# Nanobody substitutions against a methyltransferase

The target is methylated-DNA--protein-cysteine methyltransferase from Halobacteriales.

Target sequence: MDAGIYALASTYLDRYVQLGVAGDRVIDVSFPKDPDEDARDDHPLFERLSAYFEGVEDDFADVAVGLTMPTNQRAVLEKVREVGYGEQVTVETLTRMTPGLDADEEADRQLARTALAENPVPLLVPDHCVRDAPSGAPPDVEQKLRSLEGL

Starting nanobody, numbered sequentially: QVQLQESGGGLVQAGGSLRLSCAASGNISSNSLMGWYRQAPGKEREFVAGILYDGIAYYADSVKGRFTISRDNAKNTVYLQMNSLKPEDTAVYYCAVINFSVGGDSPSKRYWGQGTQVTVSS

In silico complex, binder last:
Amino acid sequence: MDAGIYALASTYLDRYVQLGVAGDRVIDVSFPKDPDEDARDDHPLFERLSAYFEGVEDDFADVAVGLTMPTNQRAVLEKVREVGYGEQVTVETLTRMTPGLDADEEADRQLARTALAENPVPLLVPDHCVRDAPSGAPPDVEQKLRSLEGL
Amino acid sequence: QVQLQESGGGLVQAGGSLRLSCAASGNISSNSLMGWYRQAPGKEREFVAGILYDGIAYYADSVKGRFTISRDNAKNTVYLQMNSLKPEDTAVYYCAVINFSVGGDSPSKRYWGQGTQVTVSS
């Protein structure tokens, strides 16, 4: 496995799902209208993503991701991955779930919102399952992912 | 934009060593990979080695144990120490940077250097 960029066209999103990869880990996910010129179309995850966009339940919890943000922001995003398919939590609940944060502290709820807004791996880190919060995905993509999961 | 300048290529006898350098200028993300690809005549460009901003390194199987990648984040420079060189290592070596996304709708982008020739004679 090398470092590279992979892209899958999604009719559901009216966009590509583009993966940035290093080794066996996904480092980023983005949703451009046109794929990178060098993007490959043969990432093994693409069979699962195609099924997910057709309505097959998948939470991608076993997919290795590489999160490089500061420790507290990373902890938030790691807890987002524990929210199951078709489930949702508030920012307050997410903050409470996150070790080292205090949900009664506005600064800690804001740290959680910042982690969600700066999520480099939306969809796989399912920030669309956090209510009243920003997403690392474009707003139209976030809305479509929520709709797909019945949220 | 990112611009890349390779150096350190040349002619070396089999068993010898070379050290490649690549200086990057422009916006290099703290969520980035710097690395090296190579292309021999008539072959596809292939991954050689890459290193993430936090120092995690990846190697192609064909170079594991012989090549070492490192990066100096203060200088935005990546190095490839190539030891025990073989004629099969002969290729143009390209520096590459991938700036991964840090959220929003700014997709990741890969940038290429101009390449530097490495020739290993038997």

All structures and binding changes here are computer predictions, not laboratory measurements.

## The CDR loops

Q: In round 1, is N31Y+L52D+P107L expected to enhance or reduce the starting nanobody's affinity?

A: It is expected to reduce it greatly. Originally, binder Asn31 hydrogen-bonds to target Thr68, binder Leu52 grazes target Ala22, Arg25 and Ile27, and binder Pro107 rests on target Pro32. The variant cannot be placed reliably, so its contacts are unknown. The starting design remains the template, the best design so far, on which each round builds.

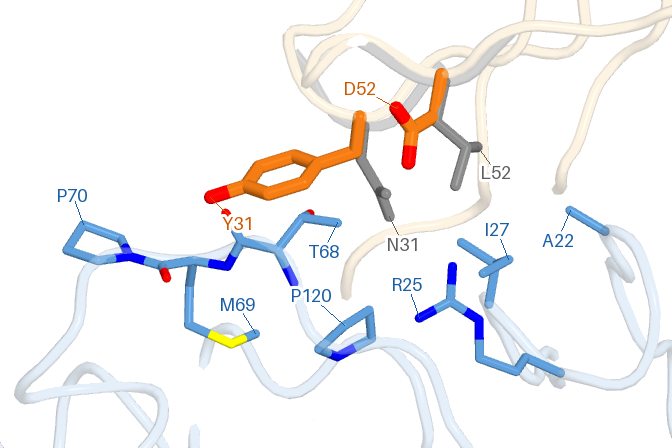
N31Y+L52D laid onto the earlier pose near target Arg25 and Thr68, with old side chains gray, new ones orange and target residues blue. These views use one predicted model apiece and draw its polar contacts as dashes; a bond that most other predictions lack is treated as absent in the text.

Q: In round 2, how does S30N+F100L alter recognition of the target?

A: Predicted recognition worsens sharply. Binder Ser30 has no steady contact, whereas binder Phe100 lies against target Gly20, Ile27 and Asp28. Leucine may cover that surface less well, though no dependable pose emerges to show it.

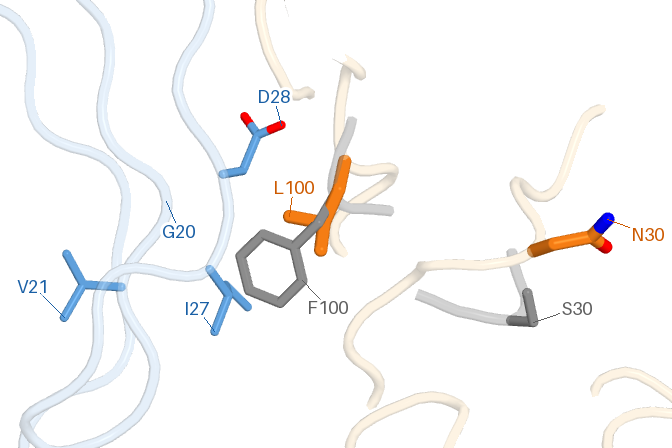
S30N+F100L, with target Gly20, Val21, Ile27 and Asp28.

Q: Is round 3's S101V+V102N+S108K variant a tighter or looser binder than the template?

A: Much looser, as modelled. The binder loses hydrogen bonds from Ser101 to target Asp28 and from Ser108 to target Gln18, and its Asn102 makes only glancing contact. Valine and lysine may be too bulky where the serines sit.

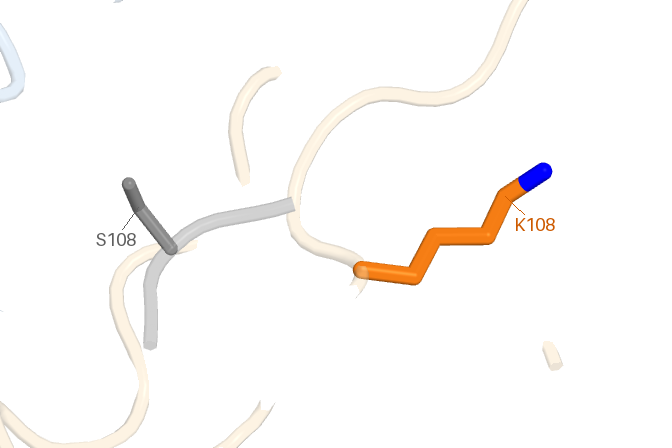
S108K, with the old binder laid onto the new pose and no target residue close enough to draw.

Q: In round 4, does L33Y+G104F+P107S reduce affinity?

A: Yes, predicted affinity falls. Binder Tyr33 still meets target Ala3, binder Phe104 adds packing against target Ala137 and Pro138, and binder Ser107 trades contact with target Pro32 for a hydrogen bond to target Ser30. Losses elsewhere, including binder Asn31's bond to target Thr68, may outweigh these gains.

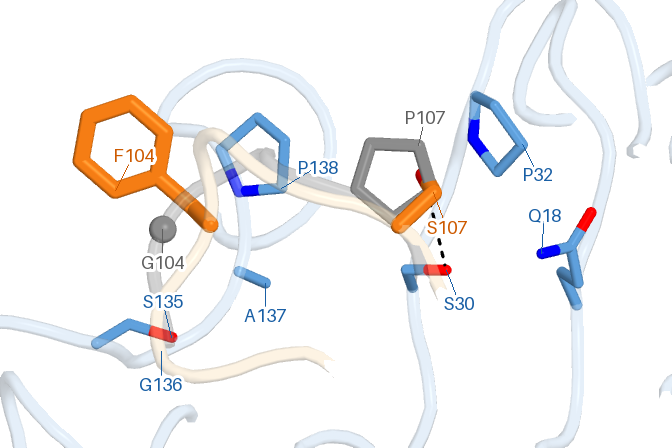
G104F+P107S, with target Ser30, Pro32, Ala137 and Pro138.

Q: In round 5, would G103T+R110M disrupt binding?

A: No, it enhances predicted binding and gives the new template. Binder Met110 gives up arginine's salt bridge to target Asp38, and binder Thr103 only skims the surface. The benefit may be indirect: binder Phe100 now also touches target Val21, and binder Trp112 settles against target Asp38.

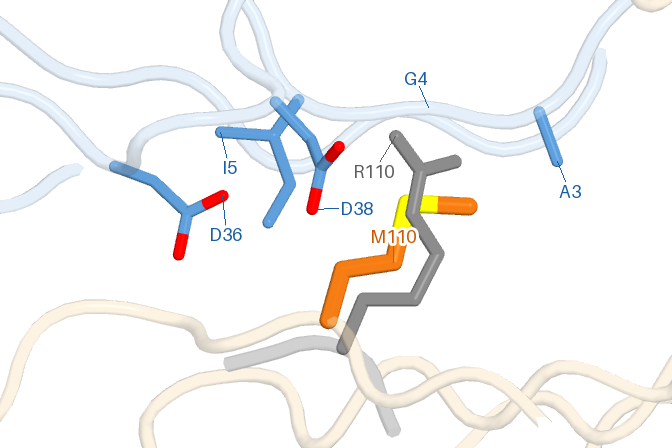
R110M, with target Ile5, Asp36 and Asp38.

## Around binder position 100

Q: In round 6, does the F100K+T103R+P107N variant hold the target more tightly?

A: Seemingly not; its modelled grip loosens greatly. Binder Lys100 loses the ring's packing, binder Arg103 finds no steady partner, and the pose shifts, although binder Asn107 stays against target Pro32. A flexible, charged chain probably suits the largely nonpolar patch beneath binder position 100 poorly.

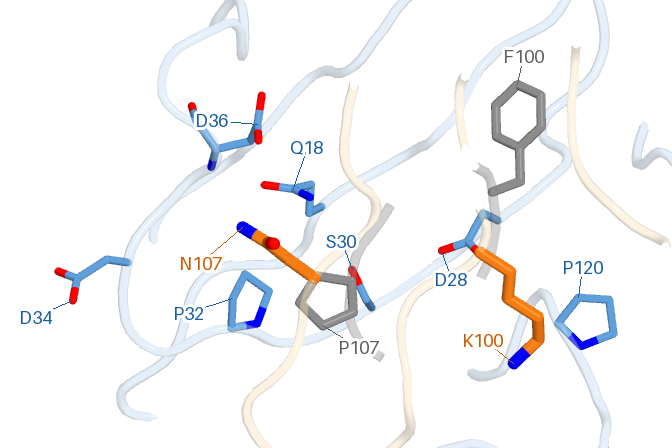
F100K+P107N, with target Asp28, Pro32 and Pro120.

Q: In round 7, is Y58F+F100N expected to enhance or reduce affinity?

A: A large reduction is expected. Without a hydroxyl, binder Phe58 in CDR2 cannot hydrogen-bond to target Arg25. Binder Asn100 bonds to target Asp28 but leaves target Gly20, Val21 and Ile27, and the pose moves. A polar contact apparently cannot make up for these losses.

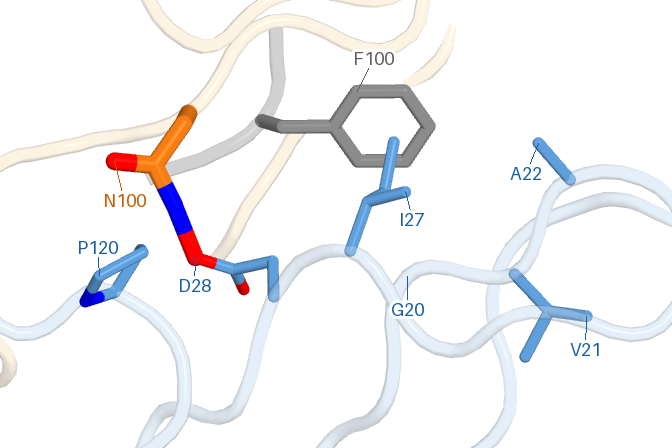
F100N, with target Gly20, Val21, Ile27 and Asp28.

Q: In round 8, how does I98F+F100W+S106N alter recognition?

A: Computed recognition becomes far worse, with no reliable pose. In the template, binder Ile98 fits against target Ala3, Gly4 and Ile5, while binder Ser106 has no steady partner. Enlarging binder residues 98 and 100 together may overcrowd the interface.

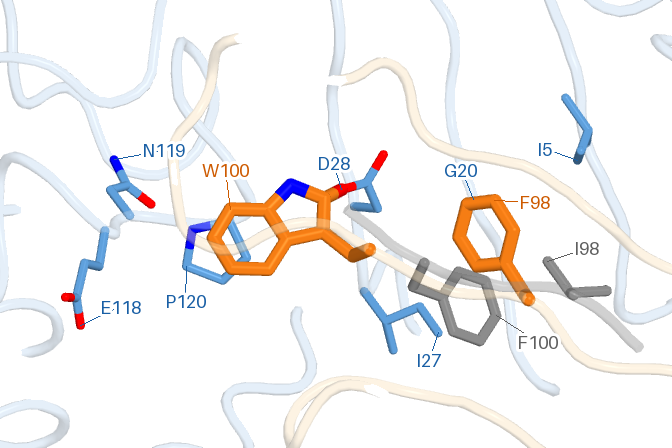
I98F+F100W, with target Ile5, Gly20, Ile27 and Asp28.

## CDR2 and the flanks of CDR3

Q: Is round 9's I56S+Y58E+V102T variant tighter or looser than the template?

A: It is predicted to be tighter and becomes the template. Binder Glu58 replaces tyrosine's packing and its bond to target Arg25 with a hydrogen bond to the backbone of target Gly23. Binder Ser56 has no steady contact, and binder Thr102 remains peripheral. The new bond may help, but its effect is not isolated.

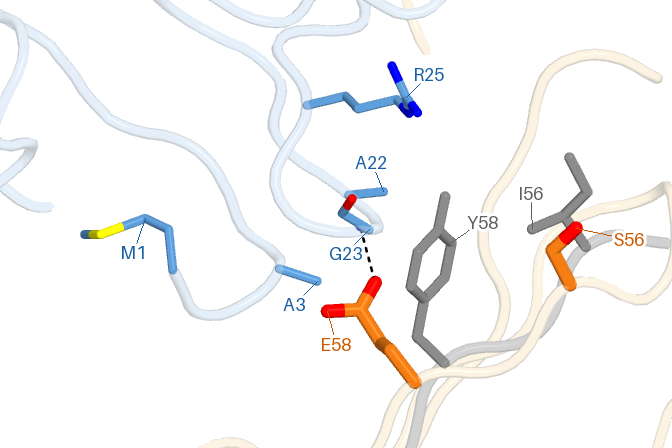
I56S+Y58E, with target Ala22, Gly23 and Arg25.

Q: In round 10, does E58N+G104H+S106Y reduce affinity?

A: Yes, computed affinity drops. Binder Asn58 touches target Gly23 without the hydrogen bond, perhaps because it is too short. Binder His104 adds packing along target Gly136 to Pro138, while binder Tyr106 finds no lasting contact. As in round 4, extra packing there brings no net gain.

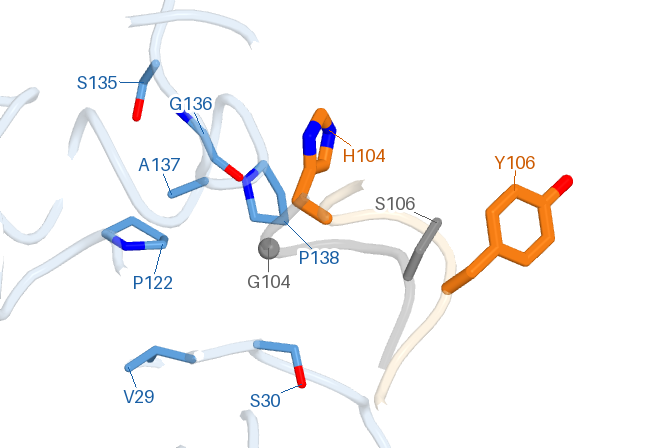
G104H+S106Y, with target Ser30 and Gly136 to Pro138.

Q: In round 11, would I98L+T102K+K109Y disrupt binding?

A: Yes, predicted binding is severely disrupted. The substitutions remove binder Lys109's salt bridge to target Asp36, reshape the side chain against target Gly4 and Ile5, and put a charge near target Glu118. Without a trustworthy pose, the cause stays unresolved.

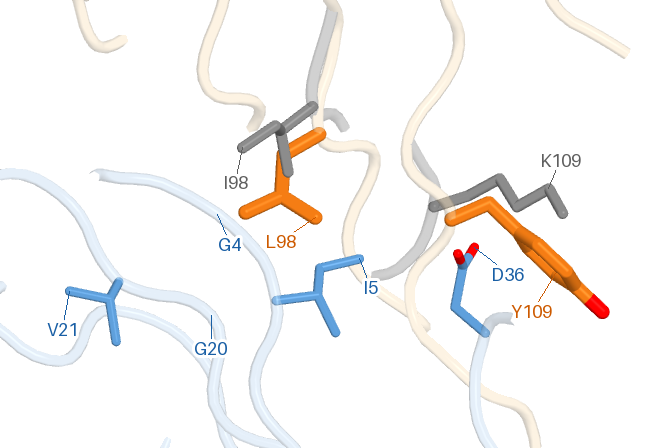
I98L+K109Y, with target Gly4, Ile5 and Asp36.

Q: In round 12, does the N31D+G104N+S108R variant hold on more tightly?

A: Seemingly not; its predicted grip is far weaker. Binder Arg108 forms a salt bridge with target Asp28, but binder positions 31, 101 and 104 lose their hydrogen bonds to target Thr68, Asp28 and Gly136, respectively. The charge pair appears not to compensate.

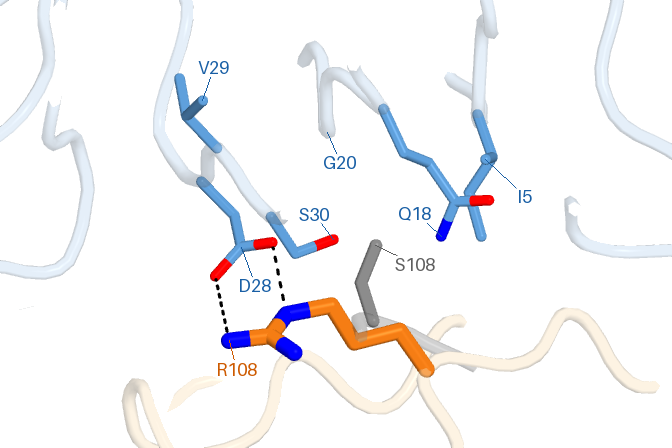
S108R, with target Gln18, Asp28 and Ser30.

Q: In round 13, is L33V+E58V expected to enhance or reduce affinity?

A: It is expected to reduce it. The shorter binder Val33 only brushes target Ala22, where leucine packs, and binder Val58 has no polar side chain to bond with target Gly23. Either loss could matter.

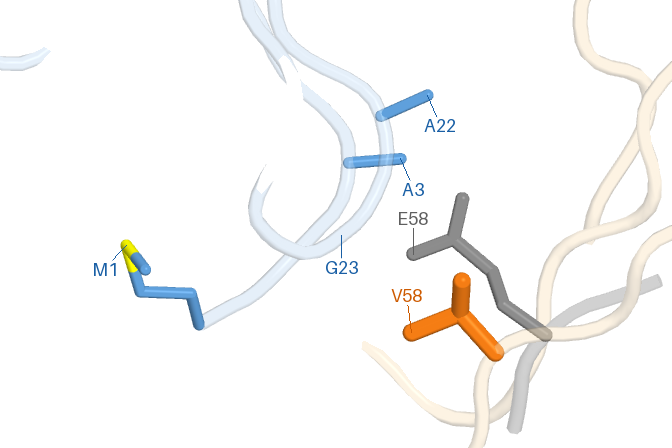
E58V, with target Ala22 and Gly23.

Q: In round 14, how does E58Q+T103A+P107N alter recognition?

A: Predicted recognition is about unchanged, so the template stays. Binder Gln58 bonds to the backbones of target Met1 and Gly23, suggesting that reach and hydrogen bonding matter more here than charge. Binder Asn107 keeps proline's packing and adds a bond to target Ser30, while binder Ala103 remains marginal.

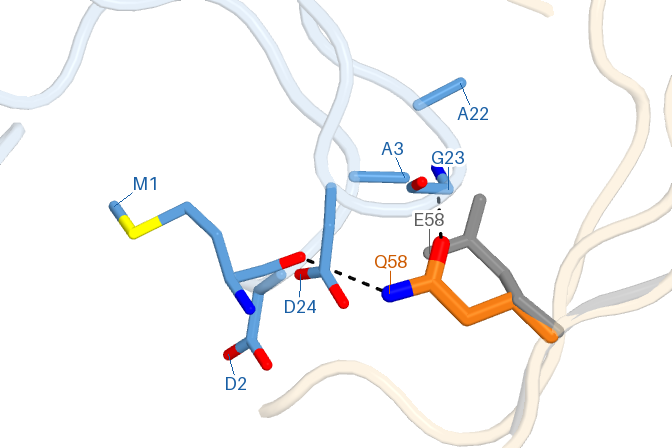
E58Q, with target Met1 and Gly23.

## Around target Asp28 and Gly136

Q: Is round 15's S101D+S108G variant tighter or looser than the template?

A: Looser, by prediction. Both binder positions keep their backbone hydrogen bonds, but Gly108 lacks the hydroxyl that bonds to target Asp28 in the template. Binder Asp101 also sets a negative charge beside that acidic residue, which may repel it.

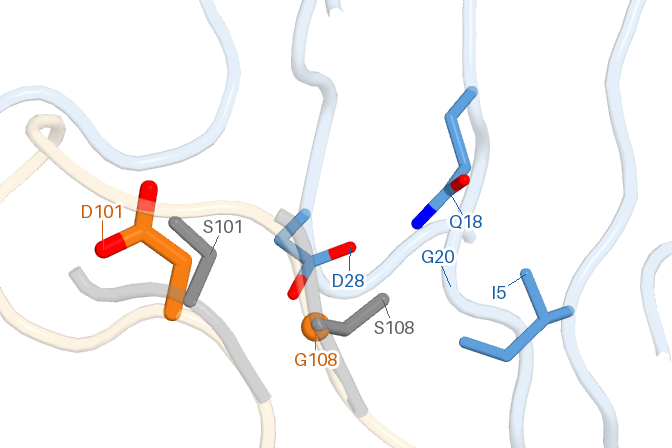
S101D+S108G, with target Gln18 and Asp28.

Q: In round 16, does S101D+G104H reduce affinity?

A: Yes, modelled affinity falls steeply. Binder Asp101 loses the backbone bond to target Asp28. Binder His104 makes new contacts, including target Ser30, Pro120 and Pro122, but the pose shifts and binder Glu58 loses its bond to target Gly23. Accommodating histidine may come at the expense of other contacts.

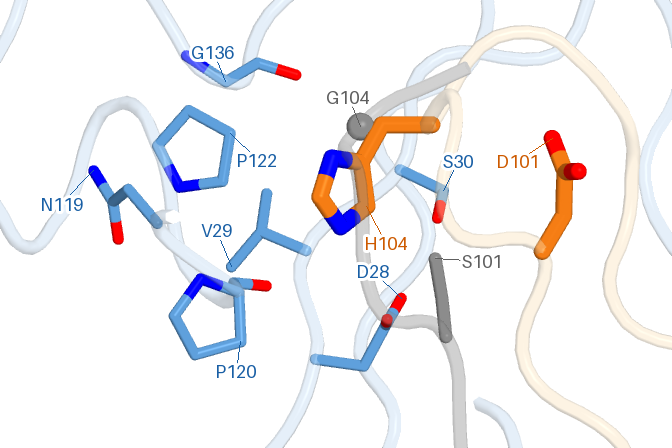
S101D+G104H, with target Asp28, Ser30, Pro120 and Pro122.

Q: In round 17, would S32N+S101G+D105N disrupt binding?

A: No, predicted binding improves, and this variant becomes the template. Binder Gly101 keeps the backbone bond to target Asp28 without a side chain, and binder Asn105 still rests on target Pro138. Binder Asn32 has no steady contact, while binder Tyr53 newly meets target Thr68. Removing a negative charge may help against this acidic target, but the contacts do not settle the cause.

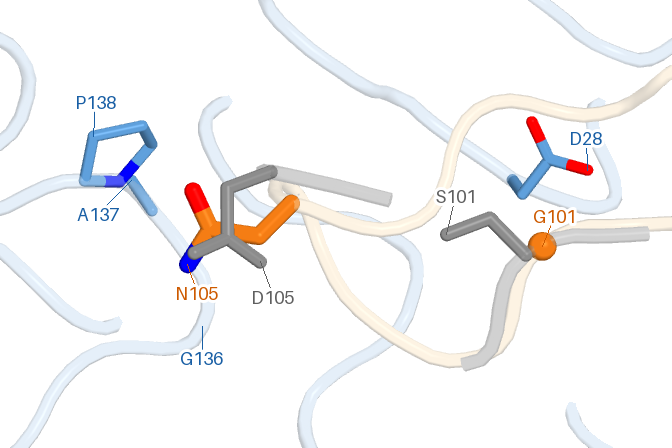
S101G+D105N, with target Asp28 and Pro138.

Q: In round 18, does the A57P+N105Q+M110R variant hold on more tightly?

A: Seemingly not; its computed grip stays similar, and the template is kept. Binder Gln105 adds hydrogen bonds to target Gly136 and Ala137, while binder Pro57 has no steady contact. Binder Arg110 gains a salt bridge to target Asp36 as binder Lys109 loses its own, possibly an even exchange.

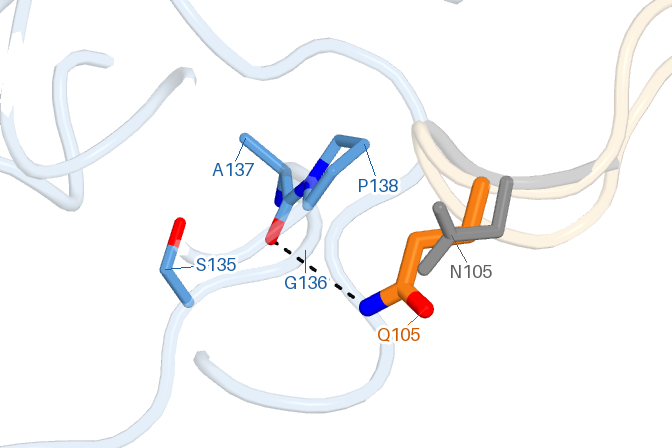
N105Q, with target Gly136, Ala137 and Pro138.

## The whole interface

The best design comes from round 17 and is predicted to bind far better than the start. It carries G103T+R110M, I56S+Y58E+V102T and S32N+S101G+D105N.

Final sequence: QVQLQESGGGLVQAGGSLRLSCAASGNISSNNLMGWYRQAPGKEREFVAGILYDGSAEYADSVKGRFTISRDNAKNTVYLQMNSLKPEDTAVYYCAVINFGTTGNSPSKMYWGQGTQVTVSS

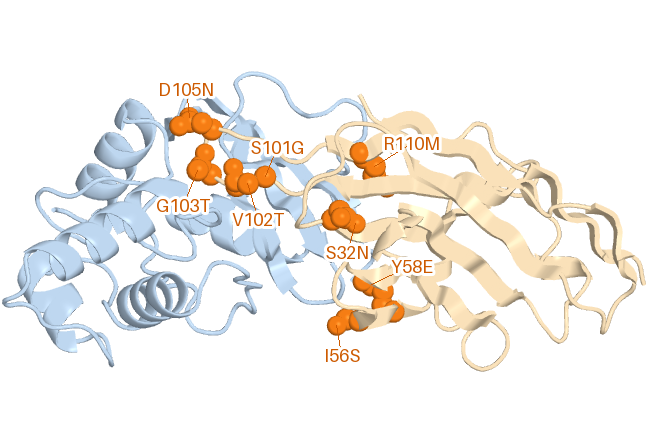
The final complex, with the target pale blue, the binder pale orange and side chains that differ from the start as orange spheres.

Because every round combines substitutions, preferences at single positions are inferences. In the binder's CDR3, the predictions favor Phe100 on the patch around target Gly20 and Ile27, and Ile98 against target Gly4. They favor small binder residues nearby: glycine or serine at 101 for a backbone bond to target Asp28, Gly104 against target Gly136, and Ser108 bonding to target Gln18 and Asp28. A positive side chain at binder position 109 or 110 can pair with target Asp36.

Elsewhere on the binder, they favor glutamate or glutamine at 58 to reach target Gly23, Asn31 against target Thr68, and leucine at 33. The binder's framework residues Tyr37, Phe47 and Trp112 also make contacts, but are never varied.

The predictions disfavor replacing binder Phe100, adding bulk at 104 or 108, and placing aspartate at 101, even when the variant gains new contacts.